# Following an antibody Fv across a monooxygenase surface

The starting design was an antibody Fv directed at an antibiotic biosynthesis monooxygenase family protein from Sporolactobacillaceae. All structures and binding effects described here were computed, not measured.

Target sequence: MFVTNACFEVDKAGEDRLKAKARKNEQDIQGASGLVSYECWRTDHKDTIEYVFVSKWEKQDHFKAWISRDAHVEEHKARRQRKKESGVEPQYPFKKTLRFYEVVEPDQTEQV

Starting design: VH: QVQLQESGPGLVAPSQSLSITCTVSGFSLTSSFINWVRQPPGKGLEWLGMILSDEFEQYNSALKSRLSISKDNSKSQVFLKMNSLHTDDTARYYCAREKDFSLAYWGQGTTLTVSS VL: DIVLTQSPASLSASVGETVTITCRASGNVGDYLAWYQQKQGKSPQLLVYSASKLADGVPSRFSGSGSGTQYSLKINSLQPEDFGSYYCQHNYLMSYTFGGGTKLEIK

Computed backbone of the complex, before any changes:
């Protein structure tokens, strides 16, 4: 199994944009081919808020197919937001990091 | 038709920076992964990095401190930047689009020579 | 990082022969392995993806096989257009690495 952590960090004043992104991502990922599980994690830092989209997939290829669809939707939303704000750069931009993991199985000799 | 075309400076002095542009057509960068690959004269292929459809980046771990990949979806362009050039960076530089989870479409490449 | 080791580094063969090129990975790559052909002065072209699936338009005389750390490309009934260089490549955990290449020359 293949796991991704998509980390998004924003200034605290910009959390509403990140909440909206998290809600949309949860809706869009429902029924994605090969998705095993999905969680969204939140934590505070000194001056920022961090959300982590944690997705587990049967195969790496399922993730590749998903991220292509997600990026298209996010690009379209970003364009609409910039038009609404008179073409100005987004207020409170996200810092983004993506990390990949394989699942390791613990020793199955554990006694009851 | 899917097309990729690399363009770059051709000749650069050591210690300078490289900027190569990949111009694409026949597909959207918002739904595609673009990879950069180089090939020194008479040698094999070396993966440099990629930019995902959502603009996350992955890099060859040996080179990542010198590399930067970015894109402009509206211009259908992907950019490779490499700092602190050495003569060993002399190579043909390719951009490639993924399909079927592998590098199915390649540009013709552009030659970079790093020489005094 | 996972290292791919190709064998042989070079190979001479005649038209009509069957050849096999191997690619050994230093760790399991989960069948995320591809094969590319590069003719002299040309860009690489995808032959095989996902260890064993032929890319569109690739002749059926090409076949990929293997799993885990051992992979092979087989070319049955070698044709004049098959001479050139061959590379394996993995993309396991979104990390991409090419093998060192195999040069296939006419005998």
């Amino acid at each position: 199994m293949f796991v991704t952590n998509a980390c998004f960090e924003v200034d605290k004043a910009g959390e509403d944009r990140l909440k909206a992104k998290a809600r949309k991502n949860e809706q869009d990922i429902q029924g994605a081919s090969g998705l095993v599980s999905y969680e969204c994690w939140r934590t505070d830092h000194k001056d920022t808020i961090e959300y982590v989209f944690v997705s587990k997939w049967e195969k790496q290829d399922h993730f590749k197919a998903w991220i292509s669809r997600d990026a298209h939707v996010e690009e379209h939303k970003a364009r609409r937001q910039r038009k609404k704000e008179s073409g100005v750069e987004p207020q409170y931009p996200f810092k983004k990091t993506l990390r990949f993991y394989e699942v390791v199985e613990p020793d199955q000799t554990e006694q009851v | 038709q899917v097309q990729l075309q690399e363009s770059g400076p051709g000749l650069v002095a050591p210690s300078q920076s490289l900027s190569i542009t990949c111009t694409v057509s026949g597909f959207s960068l918002t739904s595609s992964f673009i990879n950069w690959v180089r090939q020194p004269p008479g040698k094999g292929l070396e993966w440099l990095g990629m930019i995902l459809s959502d603009e996350f980046e992955q890099y060859n771990s040996a080179l990542k401190s010198r590399l930067s990949i970015s894109k402009d979806n509206s211009k259908s362009q992907v950019f490779l930047k490499m700092n602190s050039l050495h003569t060993d960076d002399t190579a043909r530089y390719y951009c490639a689009r993924e399909k079927d989870f592998s590098l199915a479409y390649w540009g013709q490449g552009t030659t970079l020579t790093v020489s005094s | 990082d996972i290292v791919l080791t190709q064998s042989p580094a070079s190979l001479s063969a005649s038209v009509g022969e069957t050849v096999t090129i191997t690619c050994r990975a230093s760790g399991n790559v989960g069948d995320y392995l591809a094969w590319y052909q590069q003719k002299q002065g040309k860009s690489p072209q995808l032959l095989v993806y996902s260890a064993s699936k032929l890319a569109d338009g690739v002749p059926s005389r090409f076949s990929g096989s293997g799993s885990g750390t051992q992979y092979s490309l087989k070319i049955n009934s070698l044709q004049p257009e098959d001479f050139g260089s061959y590379y394996c490549q993995h993309n396991y955990l979104m990390s991409y690495t090419f093998g060192g290449g195999t040069k296939l020359e006419i005998k």

Binder residues are marked HC (heavy chain) or LC (light chain), and unmarked residues belong to the target. Numbering runs sequentially along each chain, without an antibody numbering scheme.

The Fv straddled a helical stretch and the neighboring strands. LC CDR-L1 and CDR-L3 gathered around Q60, with CDR-L3 extending to F2 and E102. K64 formed a salt bridge with HC E98 and a hydrogen bond with LC Y96, while HC CDR-H2 reached from I67 across to F8, L98 and F100.

## 1. HC E55→Y/HC F56→T

In CDR-H2, HC E55 grazed K96, and HC F56 lay against F8, K96, T97 and L98. Judged against the running best, this mutant's predicted hold on the target was neither firmer nor looser, so the starting design stayed. The tyrosine rested on R80, the threonine kept L98 and hydrogen-bonded to K96, and HC D54 gained a salt bridge to K96. These gains may have offset the missing ring and lost LC hydrogen bonds to Q60.

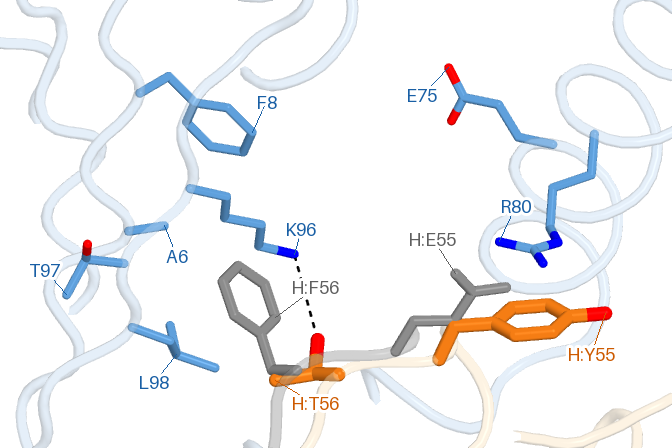
HC E55→Y/HC F56→T near F8, R80, K96 and L98, with old side chains gray, new ones orange and target residues blue. The close-ups each come from a single predicted structure, whose polar contacts are dashed; the text follows the consensus of the predictions, so the two can differ.

## 2. HC T30→A

HC T30, in CDR-H1, had no consistent target contact. Carrying alanine, the binder formed a modelled interaction that matched that of the running best. The methyl group met E75, while LC M94 lost its backbone hydrogen bond to Q60. The threonine apparently contributed little.

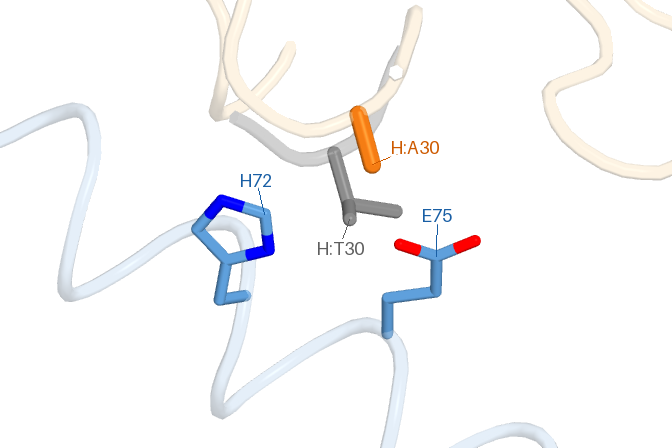
HC T30→A with H72 and E75.

## 3. HC F101→W/LC Y92→G

HC F101 in CDR-H3 leaned on D61 and K64, and LC Y92 in CDR-L3 hydrogen-bonded to E102. In terms of predicted binding, the pair was neither a gain nor a loss. Tryptophan covered the same residues, whereas glycine gave up E102 and only brushed Q60. Nearby hydrogen bonds changed partners, and either replacement could have masked the other's effect.

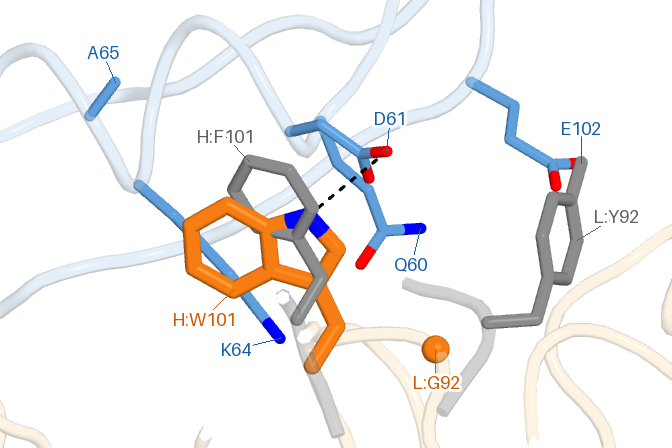
HC F101→W/LC Y92→G with Q60, D61, K64 and E102.

## 4. LC Y32→K

LC Y32, in CDR-L1, lay against Q60 and hydrogen-bonded to its backbone. As a result of LC Y32→K, predicted affinity decreased, and the mutant was dropped. Lysine scarcely reached Q60 or D61, and the LC M94 backbone bond to Q60 disappeared. Losing close contact with Q60 was the likely cost.

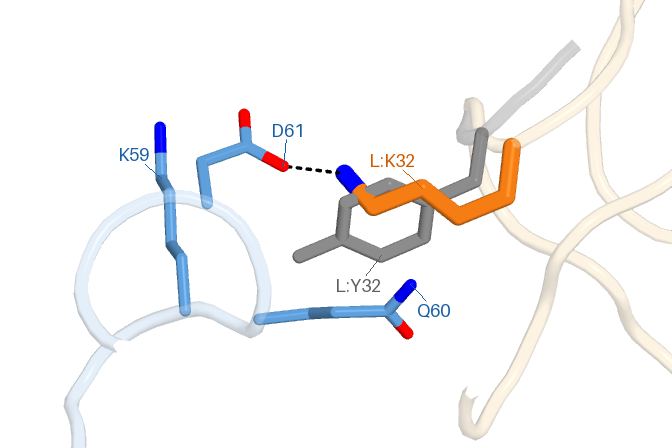
LC Y32→K with K59, Q60 and D61.

## 5. HC F33→I

HC F33, in CDR-H1, sat against K64 and I67. Under HC F33→I, computed affinity held steady. Isoleucine kept both contacts, the HC S31 backbone bonded to S68, and HC L52 reached F63. Nonpolar bulk seemed sufficient here, even without a ring.

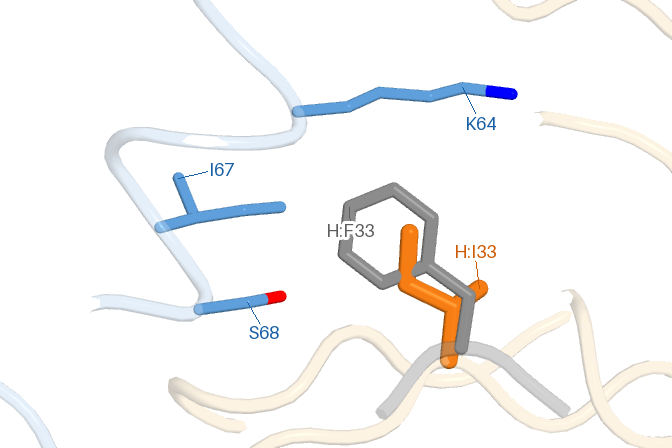
HC F33→I with K64, I67 and S68.

## 6. HC F56→R

HC F56 covered F8 and the strand from K96 to L98. This replacement pushed predicted binding sharply downward. Arginine retained only L98, the pose shifted, and LC N91 lost a hydrogen bond to Q60. Since threonine had been tolerated in a double mutant, the likelier problem was a long, positive side chain on a largely nonpolar patch beside K96.

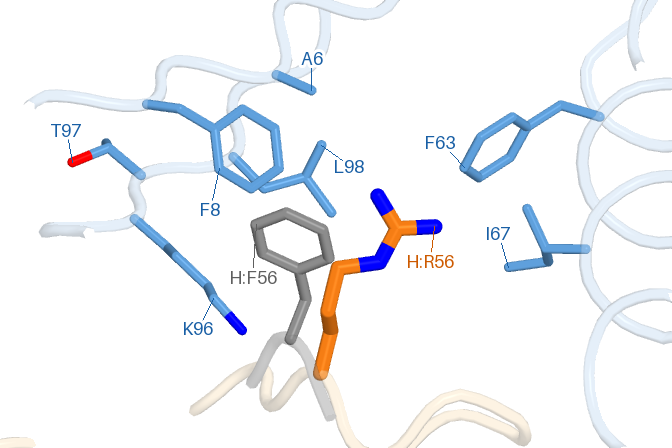
HC F56→R with F8, K96, T97 and L98.

## 7. LC Y32→F/LC L93→K

LC Y32 bonded to the Q60 backbone, while LC L93 in CDR-L3 nestled against F2, Y101 and E102. The mutant's modelled hold was looser than that of the running best. Phenylalanine still touched Q60 but lacked the hydrogen bond. Lysine formed a salt bridge with E102 and reached F100, but left F2. Either loss could have outweighed the new charge pair.

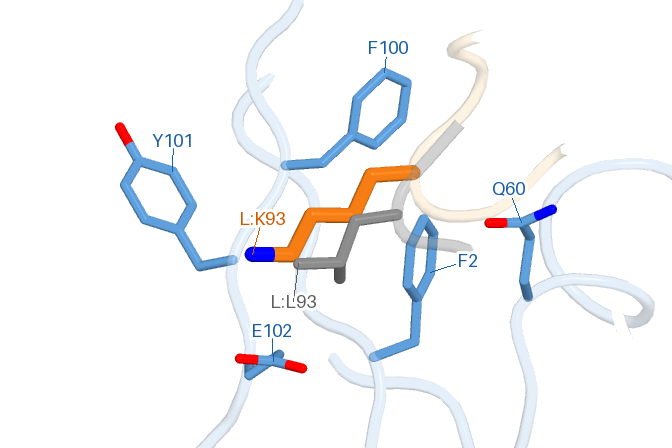
LC L93→K with F2, Q60, F100, Y101 and E102.

## 8. LC Y32→Q

The tyrosine offered Q60 both a contact surface and a hydrogen bond. Carrying glutamine instead, the binder was predicted to match the running best. Glutamine stayed against Q60 without that bond, suggesting that close contact, which lysine had lost, mattered more than the hydroxyl.

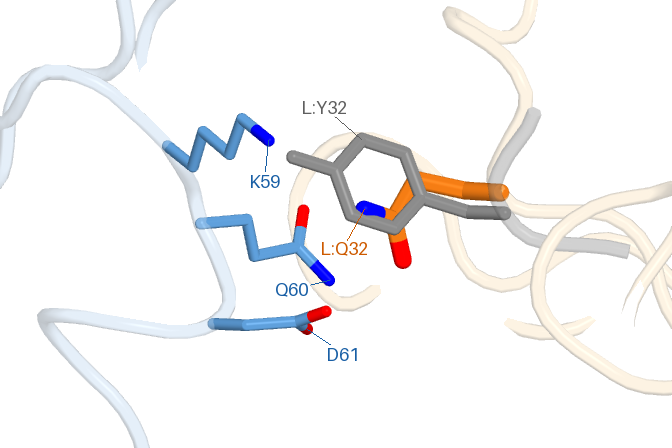
LC Y32→Q with K59, Q60 and D61.

## 9. HC Q58→Y/LC L93→Y

HC Q58 in CDR-H2 touched F100, and LC L93 lay against F2, Y101 and E102. In terms of predicted binding, the pair was a step backward. Both tyrosines kept those contacts, LC Y93 bonded to the M1 backbone, and HC E55 gained a salt bridge to K21. However, hydrogen bonds from HC S53 to I67, LC N91 to Q60 and LC Y92 to E102 disappeared. The added bulk may have unsettled neighboring residues, though neither replacement was isolated.

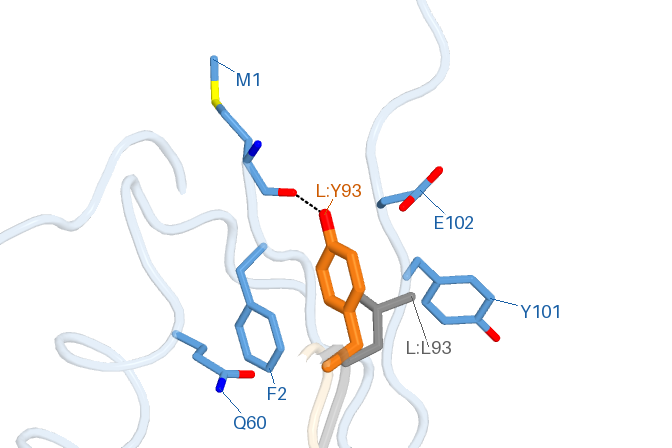
LC L93→Y with M1, F2, Q60, Y101 and E102.

## 10. LC G30→R/LC N91→D

LC G30 in CDR-L1 had no lasting contact, while LC N91 in CDR-L3 hydrogen-bonded to Q60 through backbone and side chain. As a result of these replacements, predicted affinity increased, and the mutant became the running best. Arginine formed a salt bridge with E102. Aspartate kept the backbone bond to Q60 and paired with K64. Complementing these target charges probably helped, although the credit could not be divided.

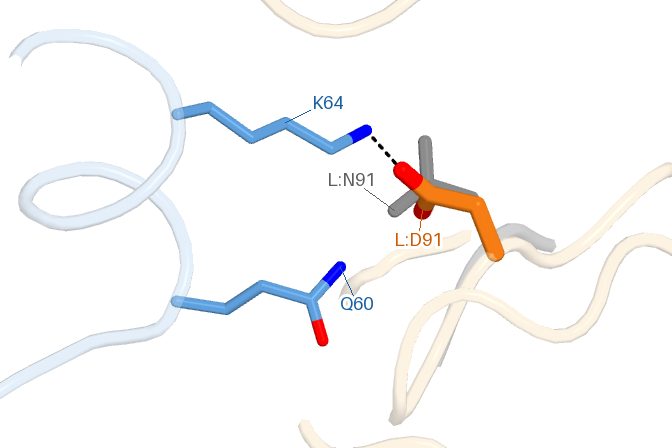
LC N91→D with Q60 and K64.

## 11. HC T30→A

In the new running best, HC T30 rested against H76. Under HC T30→A, computed affinity held steady, and the replacement was not kept. Alanine merely skimmed V73, suggesting that the H76 contact was dispensable.

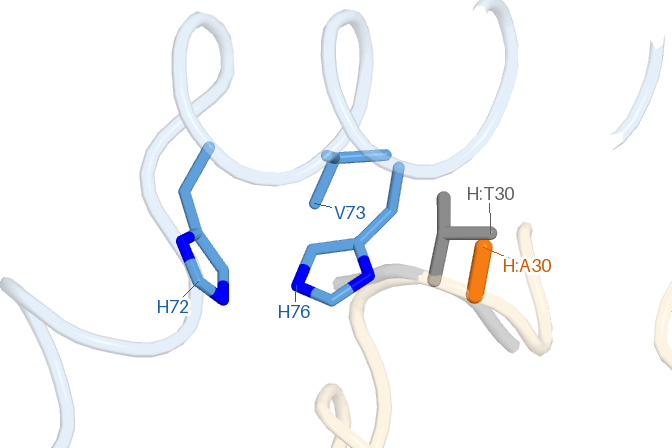
HC T30→A with H72, V73 and H76.

## 12. LC Y92→T

LC Y92 now both lay against E102 and hydrogen-bonded to it. The replacement pushed predicted binding downward. Threonine lost E102 and only grazed Q60, presumably being too short. Glycine had been tolerated here, but alongside HC F101→W and before LC R30 joined E102, so the tyrosine's value may have depended on context.

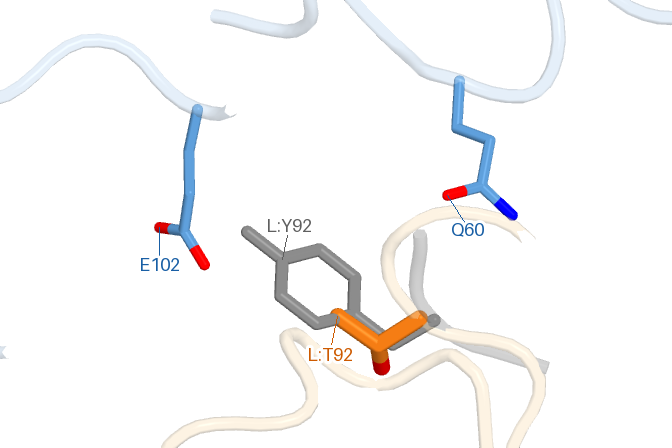
LC Y92→T with Q60 and E102.

## 13. LC Y32→Q

LC Y32 still touched Q60 and bonded to its backbone. Judged against the running best, the mutant's expected hold was neither firmer nor looser, so tyrosine remained. Glutamine lay against Q60 and this time hydrogen-bonded to it, again suggesting that a neutral, polar side chain could substitute.

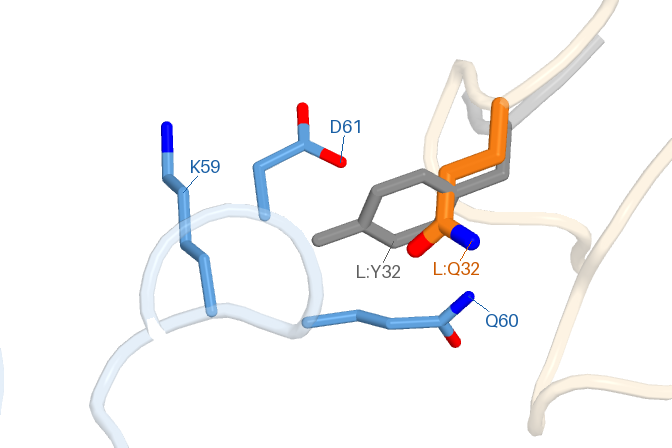
LC Y32→Q with K59, Q60 and D61.

## 14. HC S53→H/HC Q58→G

In CDR-H2, HC S53 lightly touched I67, S68 and H72, while HC Q58 met F100 and bonded to the L98 backbone. Carrying both replacements, the binder formed a modelled interaction comparable to that of the running best. Histidine reached H76, and glycine made no persistent contact. HC L52 gained I67 and S68 and HC E55 paired with K21, while HC D54 left I67 and HC F56 left F8 and K96. These exchanges appeared to cancel.

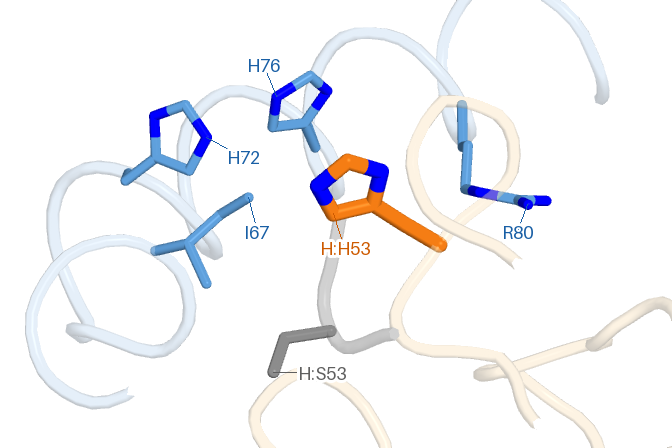
HC S53→H with I67, H72, H76 and R80, the old binder superimposed on the new pose.

## 15. HC E57→D

HC E57, in CDR-H2, had no stable target contact. In terms of predicted binding, aspartate was an improvement, and this mutant became the running best. HC D57 formed a salt bridge with K96, and the pose shifted. HC T30 and HC S31 engaged H72, while HC F56 left F8 and K96 and HC D54 left I67. With the charge unchanged, the shorter side chain probably positioned its carboxylate better.

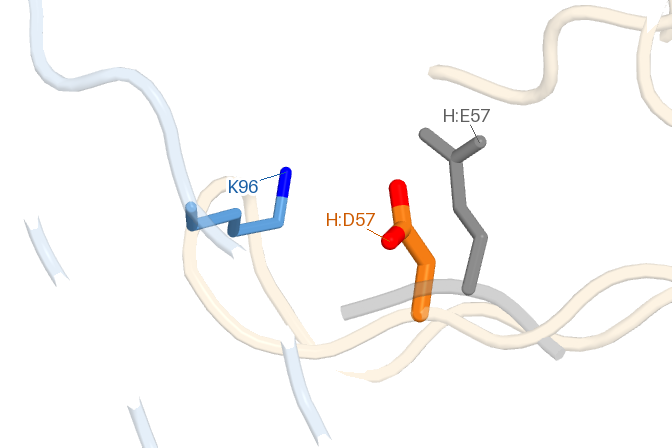
HC E57→D with K96.

## 16. HC D57→R

HC D57 was paired with K96. As a result of HC D57→R, predicted affinity decreased steeply. Arginine found no steady partner, HC F56 returned to F8 and K96, and HC S31 and HC L52 lost helical contacts. Glutamate had also lacked a partner, so repulsion from K96 may have compounded the loss of the salt bridge.

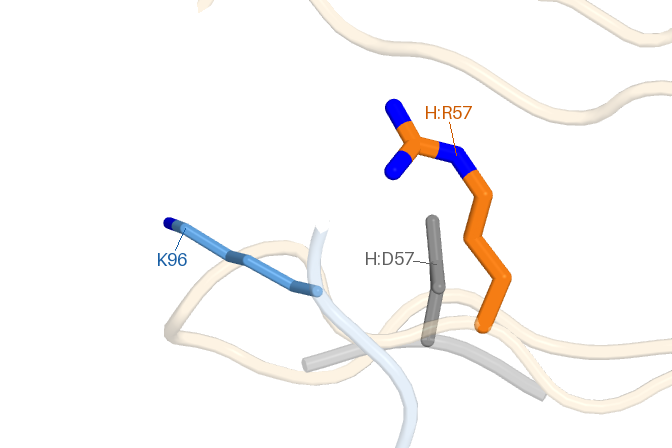
HC D57→R with K96.

## 17. HC E55→I

HC E55 now lay against F8 and formed a salt bridge with K21. Under HC E55→I, computed affinity held steady, so glutamate stayed. Isoleucine touched F8 and F94, while HC Q58 left F100. Nonpolar contact plausibly compensated for the lost charge pair.

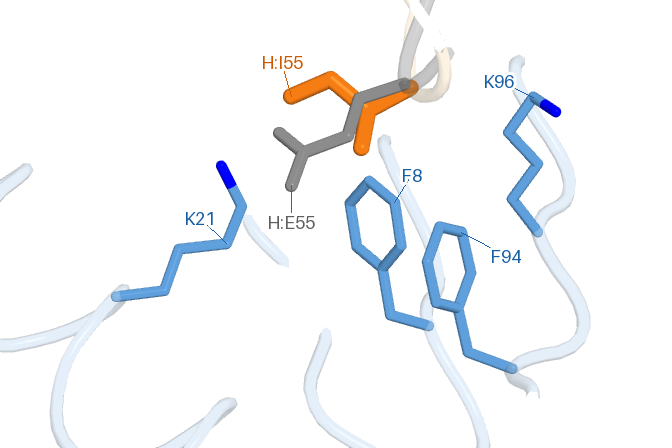
HC E55→I with F8, K21, F94 and K96.

## The final design and what the target asks for

The best design overall was mutant 15, carrying LC G30→R/LC N91→D/HC E57→D. It was predicted to bind far better than the starting design, with a confidently modelled interface.

Final design: VH: QVQLQESGPGLVAPSQSLSITCTVSGFSLTSSFINWVRQPPGKGLEWLGMILSDEFDQYNSALKSRLSISKDNSKSQVFLKMNSLHTDDTARYYCAREKDFSLAYWGQGTTLTVSS VL: DIVLTQSPASLSASVGETVTITCRASGNVRDYLAWYQQKQGKSPQLLVYSASKLADGVPSRFSGSGSGTQYSLKINSLQPEDFGSYYCQHDYLMSYTFGGGTKLEIK

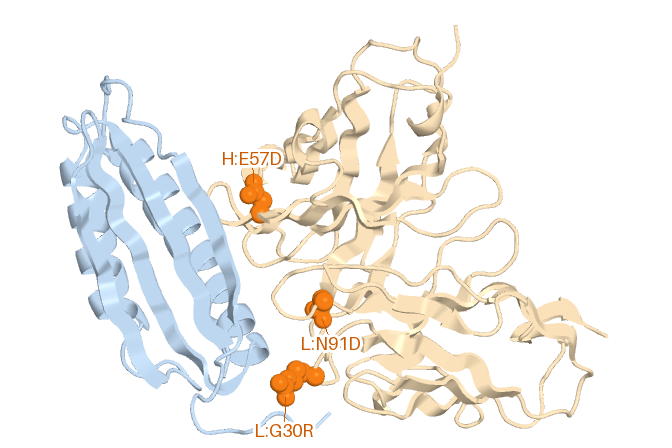
The whole final complex, with the target pale blue, the binder pale orange and side chains that differ from the start shown as orange spheres.

The predictions favored charges placed opposite their target partners. Aspartate at HC 57 faced K96. LC D91 joined HC E98 at K64 and LC R30 reached E102, although those two replacements were tested only together.

Around Q60, the models favored retaining the CDR-L3 backbone hydrogen bonds and a neutral side chain at LC 32, either tyrosine or glutamine. Tyrosine suited LC 92 beside E102, and leucine remained the safest choice at LC 93 against F2. Nonpolar side chains suited HC 33 against I67 and HC 56, whose phenylalanine finally lay among F63, I67, L98 and F100. HC 30 and HC 55 were more permissive.

Above all, the predictions argued against arginine at HC 56 or HC 57, near K96. They also disfavored lysine at LC 32, threonine at LC 92 and, less certainly because both came in double mutants, lysine or tyrosine at LC 93.